# Substitutions in a nanobody against a Sphingomonas nucleotidyltransferase

A tryptophan in a surface loop is the landmark of this site on a nucleotidyltransferase family protein from an unclassified Sphingomonas. Nearby lie strands bearing aromatic, aliphatic and acidic side chains. The binder is a nanobody, with three binding loops, CDR1 to CDR3. Every structure and change in binding described here is predicted by computation, and none is measured.

Target sequence: MRTAPGLTLSHRAALARVAHILGAARSPWWVIAGAAVALHGVPGTMVDDTDVLIDADDFGLVTAVPEVWSLDPGHSDHFRSARYAVAVLADIHVEFMAGLTVRQRGDWVPVVPRSREAVRLAGGTVFIPDRIDLAEMLTLFDRPKDVRRAAQLRGMAGG

Starting nanobody: QVQLVESGGGLVQPRGSLRLSCAASGFTLIGYTVSWYRQAPGKEREMVSTIVGSTGRTNYSDSVKGRFTISRDNAKNTVYLHMNSLKPEDTAVYYCNAKLQLDSPWGQGTQVTVSS

The two are predicted to dock like this:
């Protein structure tokens, strides 16, 4: 069982809720970005929210959740989703995204994990991209925090 | 450059009031979900209040309901937290966060101290 010292009790509770909500998912899903970095055990990762990739066909599981505050993907110059929801679970903002793309040099590039690791938590099982796959994803996002996190992931000893 | 800047913190007596501001630059807050969080020494950061940009729906933690009001001024690209009936337990650094997709900028925080 993996520990995640960068996650608060509230974040662990939010992840348990995510695992419950997506328990009936038919397709793979992932926790990504900062929460996934913390779940890989990168020390000193400050995580304020939770970002979840799911398949569009599973999105009904999310829209049924009473804590969903908005389904509007809005307009970001950097990220787009075909389906989007933001919820507050255990006082943590949790984004659910299907069909996520990121802007790279004028093009919109799909964000698609190529791997999946199970992480068993007290409240259920969540899934993350493996260490290298996550580092590649963060490199694609190319924000200063993503570059740092990608480097930290690549510098870890392989498990 | 995307920034959020909090202001309006300070020292206040119990039962006093403050208004915190969260001003955005480099992007437009319309459409973002904007939340105030606070963190007291030795405690986890906790959500205080949220306003959803698309709907204007607001939410409050139980500890601040009836005392705090979140509001938004789109013309000034700013979200406010109106804090009334302040208690020593409200002493914390207050942070704002704006979230849309993976875009999740944070401010640096503003200290609120309620004397005991």

Numbering runs sequentially along each chain, without an antibody scheme. All substitutions are in the binder. Each design is built on and compared with the baseline, the best design so far.

## Design 1: R57G

Problem: Relative to the baseline, would R57G in CDR2 be expected to raise or lower binding?

Solution: Lower it, most likely. Binder R57 lies against target W69, and arginine's long, flat-ended side chain suits an aromatic face. Glycine removes that surface and may loosen the loop, although the resulting pose is too uncertain to confirm either explanation. R57 stays.

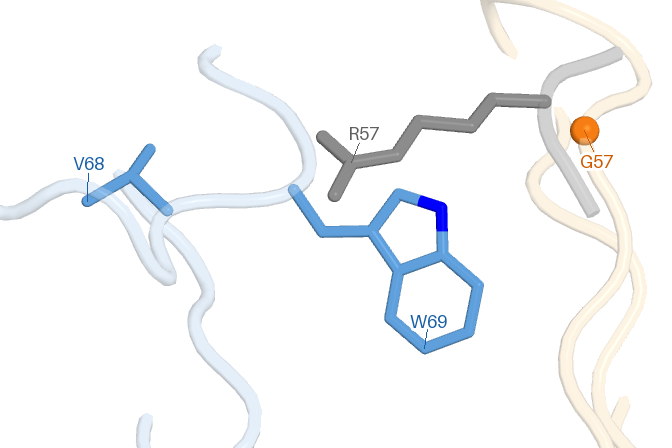
R57G beside target V68 and W69, with the old side chain gray, the new one orange and target residues blue. Here and below, any dashes link polar atoms that lie close in one sampled model; only those that persist from model to model count as bonds in the text.

## Design 2: V52G

Problem: How would you characterise the impact of V52G in CDR2 on the bound state?

Solution: It is predicted to be stabilised, and G52 enters the baseline. Valine rests on target W69, which glycine only grazes, so the local contact does not explain the gain. Small adjustments elsewhere may: binder R57 gains a hydrogen bond to the backbone of target P66, and binder N97 and K99 reach target H93.

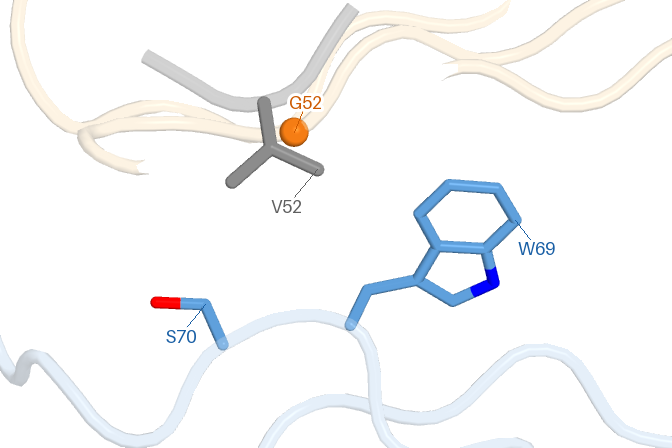
V52G beside target W69 and S70.

## Design 3: G52A, R57G, Q101R, L102G

Problem: Explain what these substitutions in CDR2 and CDR3 do to predicted binding.

Solution: They impair it severely and are dropped. No reliable pose emerges. In the baseline, binder Q101 hydrogen-bonds to target S81, while L102 nestles among target F79, M97, L100 and F141. Glycine would leave that hydrophobic pocket empty, a plausible cost, but R57G is already unfavorable in the starting design and may contribute.

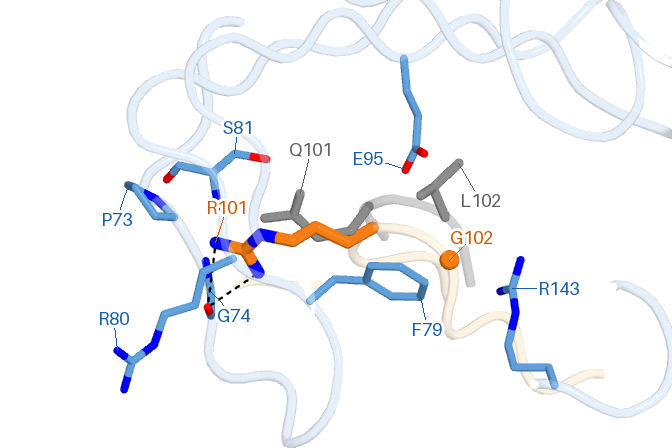
Q101R and L102G with target F79, R80, S81, E95 and R143.

## Design 4: Q101V

Problem: Is predicted binding gained or reduced with Q101V in CDR3?

Solution: Reduced, so Q101 stays. Valine still touches target F79 and Y84, but its side chain cannot make glutamine's hydrogen bonds to target S81 and the P73 backbone. Backbone bonds to target Y84 and E95 also disappear, as does binder K99's salt bridge to target D51. In this setting, those polar losses probably outweigh the packing.

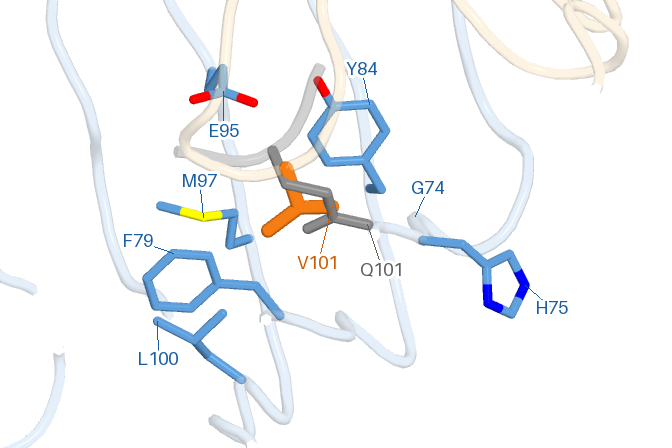
Q101V with target G74, H75, F79, Y84 and E95.

## Design 5: T58M, N97Y, L100Y, L102N

Problem: Is predicted binding impaired by these substitutions in CDR2 and CDR3?

Solution: Yes, and the baseline stands. Binder Y97 and Y100 find hydrogen bonds to target D49 and the H75 backbone, while M58 makes no lasting contact. N102 keeps leucine's backbone bonds to target E95 and R143 but packs against only F79. A polar amide probably suits that greasy pocket poorly, though its effect is not isolated.

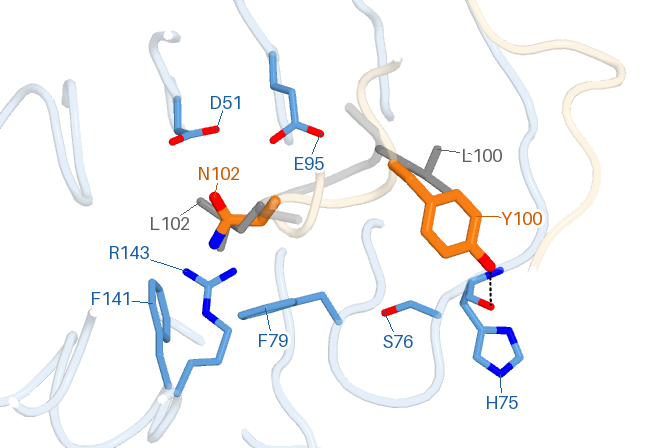
L102N and L100Y with target H75, F79, E95, F141 and R143.

## Design 6: G52V, T55D, L100R, Q101V

Problem: Would these substitutions in CDR2 and CDR3 be expected to raise or lower binding?

Solution: Raise it greatly, and all four join the baseline. The restored binder V52 contacts target W69 and V86, while D55, like threonine, only brushes W69. R100 donates hydrogen bonds to the backbone of target P73 and H75, which leucine's side chain cannot do. V101 now retains the backbone bonds to target Y84 and E95.

Valine at either 52 or 101 is the less favored choice in the earlier single comparisons, so context evidently matters. No one substitution can take the credit.

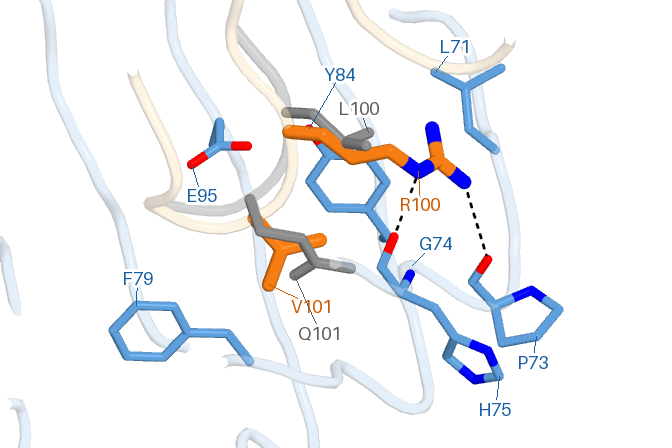
Q101V and L100R with target P73, H75, F79, Y84 and E95.

## Design 7: T33D, D55N, R57V, D103K

Problem: How do these substitutions across all three loops affect the bound state?

Solution: It is predicted to be strongly destabilised, and none is kept. Binder position 33 trades target H93 for L71. N55, V57 and K103 make no persistent contacts, giving up target W69 and S76. Binder R100 also loses its hold on target P73 and Y84, so the cost probably spreads over several sites.

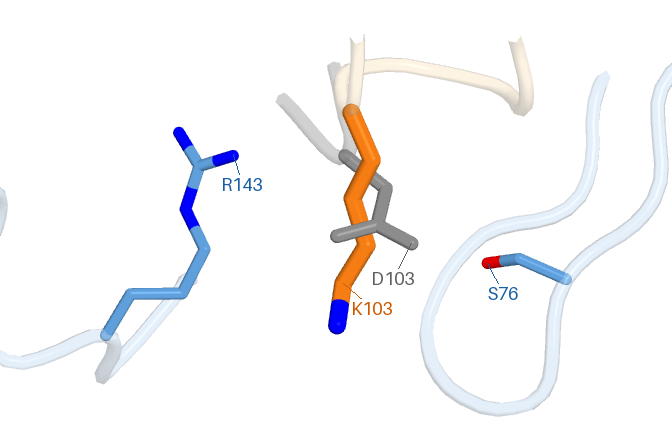
D103K near target S76 and R143.

## Design 8: T33N, N59W, K99N, R100W

Problem: Explain what these substitutions across all three loops do to predicted binding.

Solution: They impair it greatly and are discarded. Binder K99 forms salt bridges with target D49, D51 and E95, an acidic cluster that neutral asparagine cannot offset. The pose shifts: binder N33 and N99 meet target L71, W59 meets W69, and W100 meets S76. The framework salt bridge from binder R45 to target D48 breaks too. The new contacts apparently cannot replace the charge pairs.

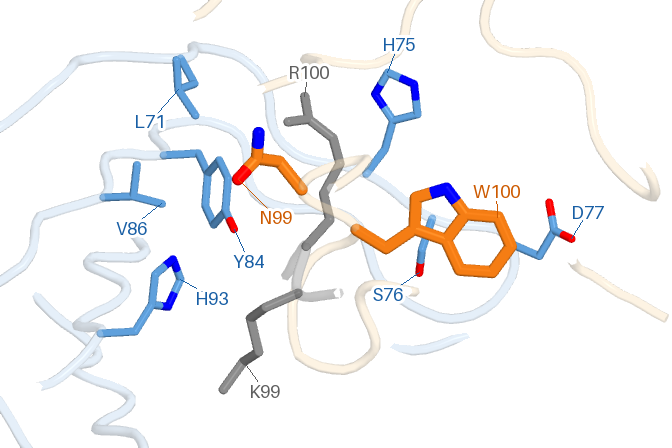
R100W and K99N with target L71, H75, S76 and H93.

## Design 9: V52D, K99R, L102M, S104K

Problem: Is predicted binding gained or reduced with these substitutions in CDR2 and CDR3?

Solution: Sharply reduced, leaving the baseline in place. Binder M102 preserves leucine's contacts. R99 bridges only to target D49, although K104 adds bridges to D49 and D51. Binder D52 loses target V86 and places a charge against W69. That mismatch and the lost salt bridge to target E95 are plausible causes.

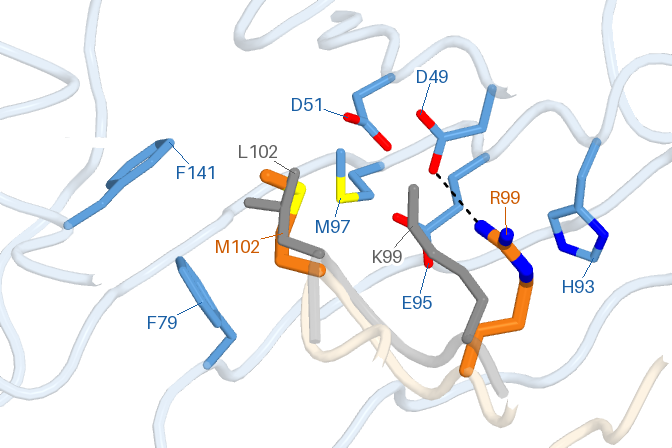
L102M and K99R with target D49, D51, F79, E95 and M97.

## Design 10: D55T, R100L, V101G, S104D

Problem: Is predicted binding impaired by these substitutions in CDR2 and CDR3?

Solution: Yes, badly, and none is adopted. With no dependable pose, any explanation is tentative. Binder L100 lacks arginine's hydrogen-bond donors, G101 has no side chain to offer target F79 and Y84, and D104 may bring a like charge near target D49.

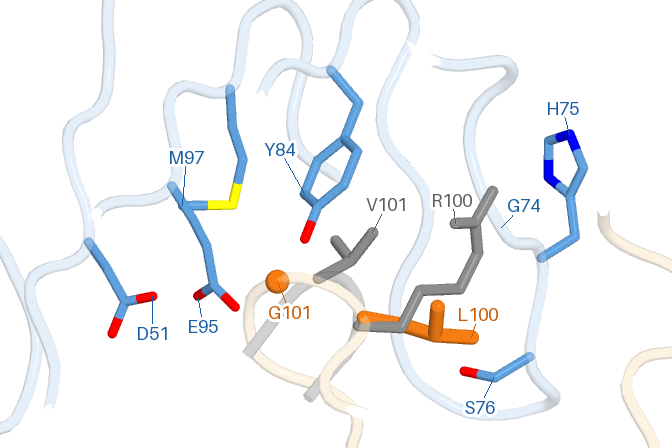
V101G and R100L with target G74, H75, Y84 and E95.

## Design 11: T33K, N59Y, L102Y, S104Y

Problem: Would these substitutions across all three loops be expected to raise or lower binding?

Solution: Lower it greatly, so the baseline holds. In a shifted pose, binder K33 pairs with target E95, Y59 adds contact with target W69, and Y104 hardly engages. Y102 hydrogen-bonds to target D146 but loses leucine's contacts with target M97 and L100 and both backbone bonds. Tyrosine may be too long and polar to sit as leucine does.

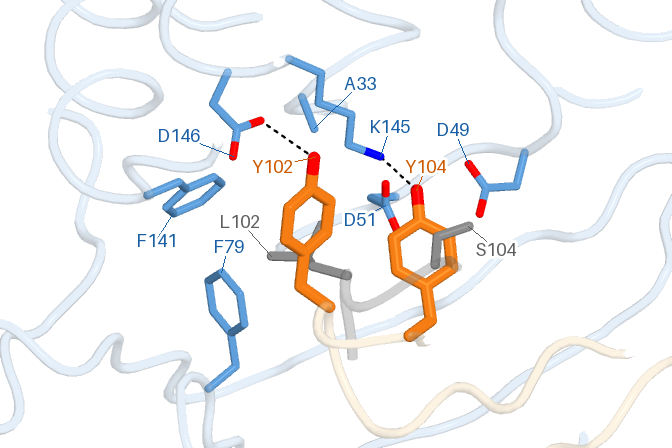
L102Y and S104Y with target A33, F79, F141 and D146.

## Design 12: I30S, D55I, N59V, S104G

Problem: How would you characterise the impact of these substitutions across all three loops on the bound state?

Solution: It is predicted to be stabilised, and all four enter the baseline. Binder I55 lies against target W69 and L71, where aspartate hardly makes contact, and V52 now reaches L71 too. Binder V59 keeps asparagine's contact with target V88 using a nonpolar side chain. S30 and G104 have no regular partners, while R100 turns toward target D72. Better hydrophobic coverage by CDR2 is a likely, though unisolated, reason.

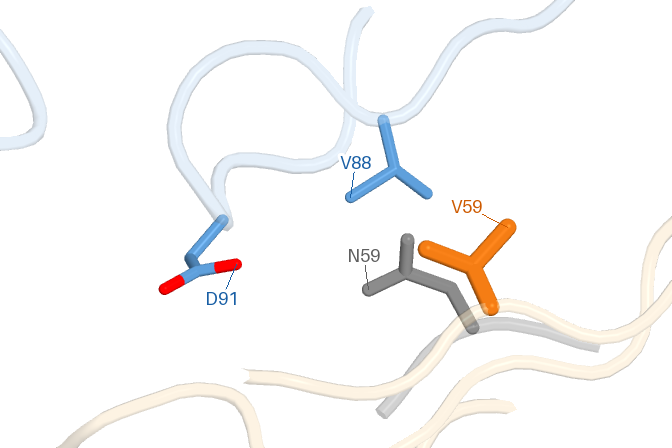
N59V beside target V88 and D91.

## Design 13: T50M, I55E, R100H, V101D

Problem: Explain what these substitutions in CDR2 and CDR3 do to predicted binding.

Solution: They impair it and are not retained. Binder M50 adds contact with target H93, but E55 abandons target W69 and L71. H100 hydrogen-bonds to the target backbone yet lacks arginine's salt bridge to D72. D101 gains a hydrogen bond to target S81 but loses the backbone bond to Y84. Charges at two hydrophobic contacts probably contribute.

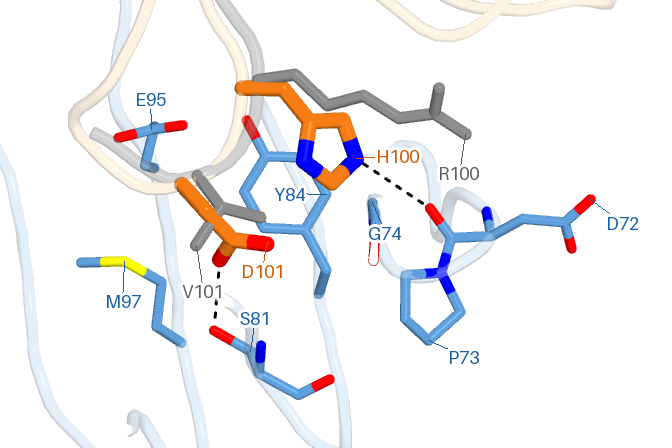
V101D and R100H with target D72, P73, S81 and Y84.

## Design 14: I55L, R100D, V101I, L102F

Problem: Is predicted binding gained or reduced with these substitutions in CDR2 and CDR3?

Solution: Greatly reduced, and the baseline remains. Binder L55 loses target W69 and L71. D100 reverses the charge that pairs with target D72 and touches only S76. The larger I101 and F102 pack widely but lose backbone bonds to target Y84, E95 and R143, keeping only the one from F102 to E95. Extra bulk may unseat the loop.

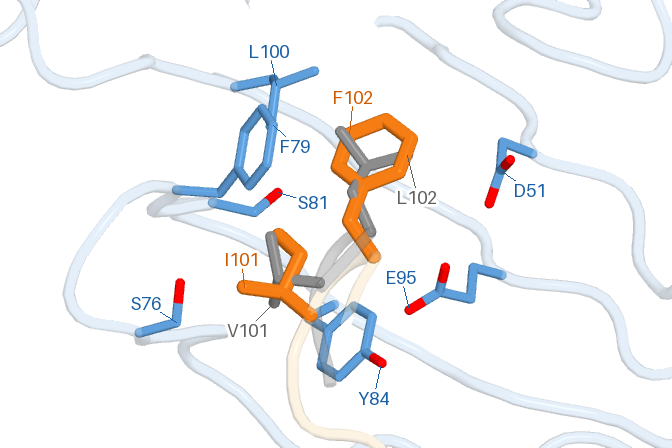
V101I and L102F with target F79, Y84, E95 and L100.

## Design 15: T33V, R57L, K99R, V101L

Problem: Is predicted binding impaired by these substitutions across all three loops?

Solution: Yes, so they are set aside. Binder V33 adds target V86, L57 still meets target W69, and L101 keeps valine's backbone bonds. R99, however, bridges to target D49 alone, losing the bridges to D51 and E95. Lysine's compact charged tip may fit this cluster better than arginine's broad one.

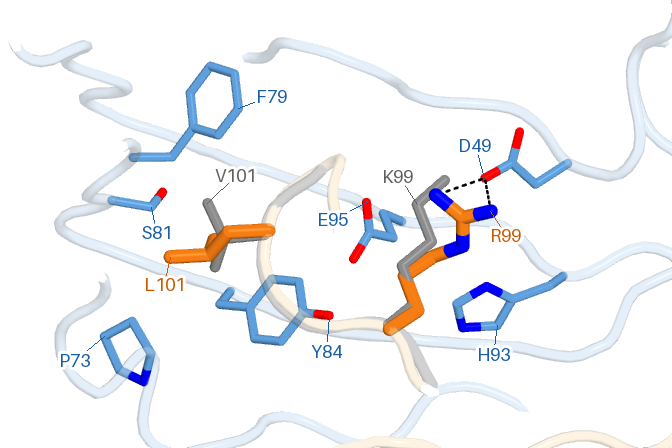
V101L and K99R with target D49, F79, Y84 and E95.

## Design 16: R57L, V59E, R100H, L102V

Problem: Would these substitutions in CDR2 and CDR3 be expected to raise or lower binding?

Solution: Lower it substantially, and none is carried forward. Binder L57 keeps target W69, but E59 only skims target V88. H100 leaves target D72 for H75, S76 and Y84. The shorter V102 remains in the pocket without reaching target D51, and binder V52 loses target W69. Several losses probably add up.

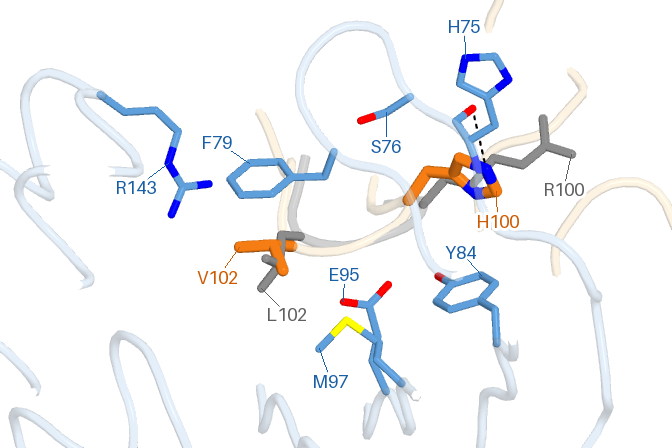
L102V and R100H with target H75, S76, F79 and M97.

## Design 17: G53N, K99R, R100Y, L102F

Problem: How do these substitutions in CDR2 and CDR3 affect the bound state?

Solution: It is predicted to be greatly destabilised, and the baseline is unchanged. Binder N53 finds no stable partner. R99 bridges to target D49 and E95 but misses D51 and approaches the like-charged target K145. Y100 gives up the salt bridge to target D72. F102 keeps both backbone bonds and packs broadly, so poorer charge pairing may matter more here.

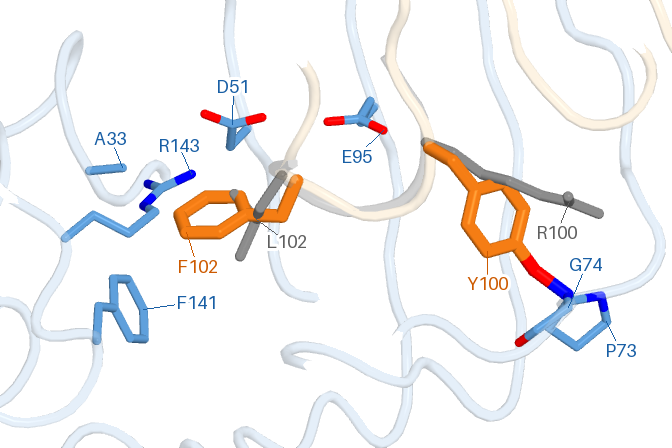
L102F and R100Y with target D51, P73, E95 and F141.

## The best design

Design 12 is the best overall, with a confidently modelled interface and far better predicted binding than the start. It carries I30S, T55I, N59V, L100R, Q101V and S104G, with V52 restored.

Final nanobody: QVQLVESGGGLVQPRGSLRLSCAASGFTLSGYTVSWYRQAPGKEREMVSTIVGSIGRTVYSDSVKGRFTISRDNAKNTVYLHMNSLKPEDTAVYYCNAKRVLDGPWGQGTQVTVSS

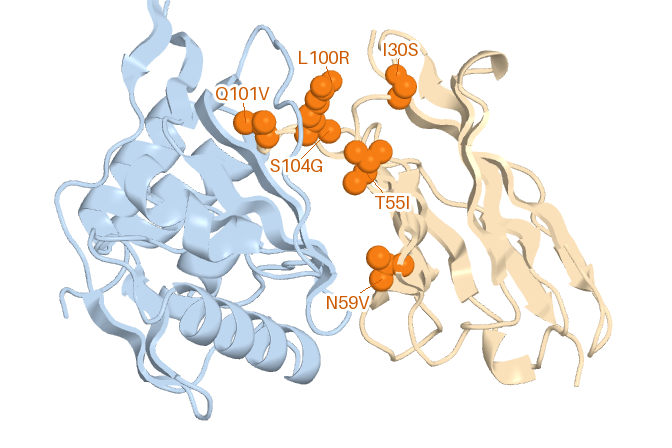
The final complex, with the target pale blue, the binder pale orange and side chains that differ from the start as orange spheres.

## What this target wants from a binder

The predictions favor a CDR3 that combines charge pairing with close packing. Binder K99 serves target D49, D51 and E95, while R100 pairs with target D72 and its neighboring backbone. V101 rests on target F79 and Y84, though valine succeeds only alongside other changes. L102 fills the pocket of target F79, M97, L100 and F141. Both make backbone hydrogen bonds to the target.

In CDR2, the favored arrangement sets binder V52, I55 and R57 against target W69, with T50 and V59 on target V88. Binder D103 and R45 add salt bridges to target R143 and D48.

Predicted binding falls in every design that replaces K99, R100, L102 or R57, and in those that put acids at binder 52, 59 or 101, so these are changes to avoid. Only R57G among them is tested alone, making the rest preferences inferred from combinations.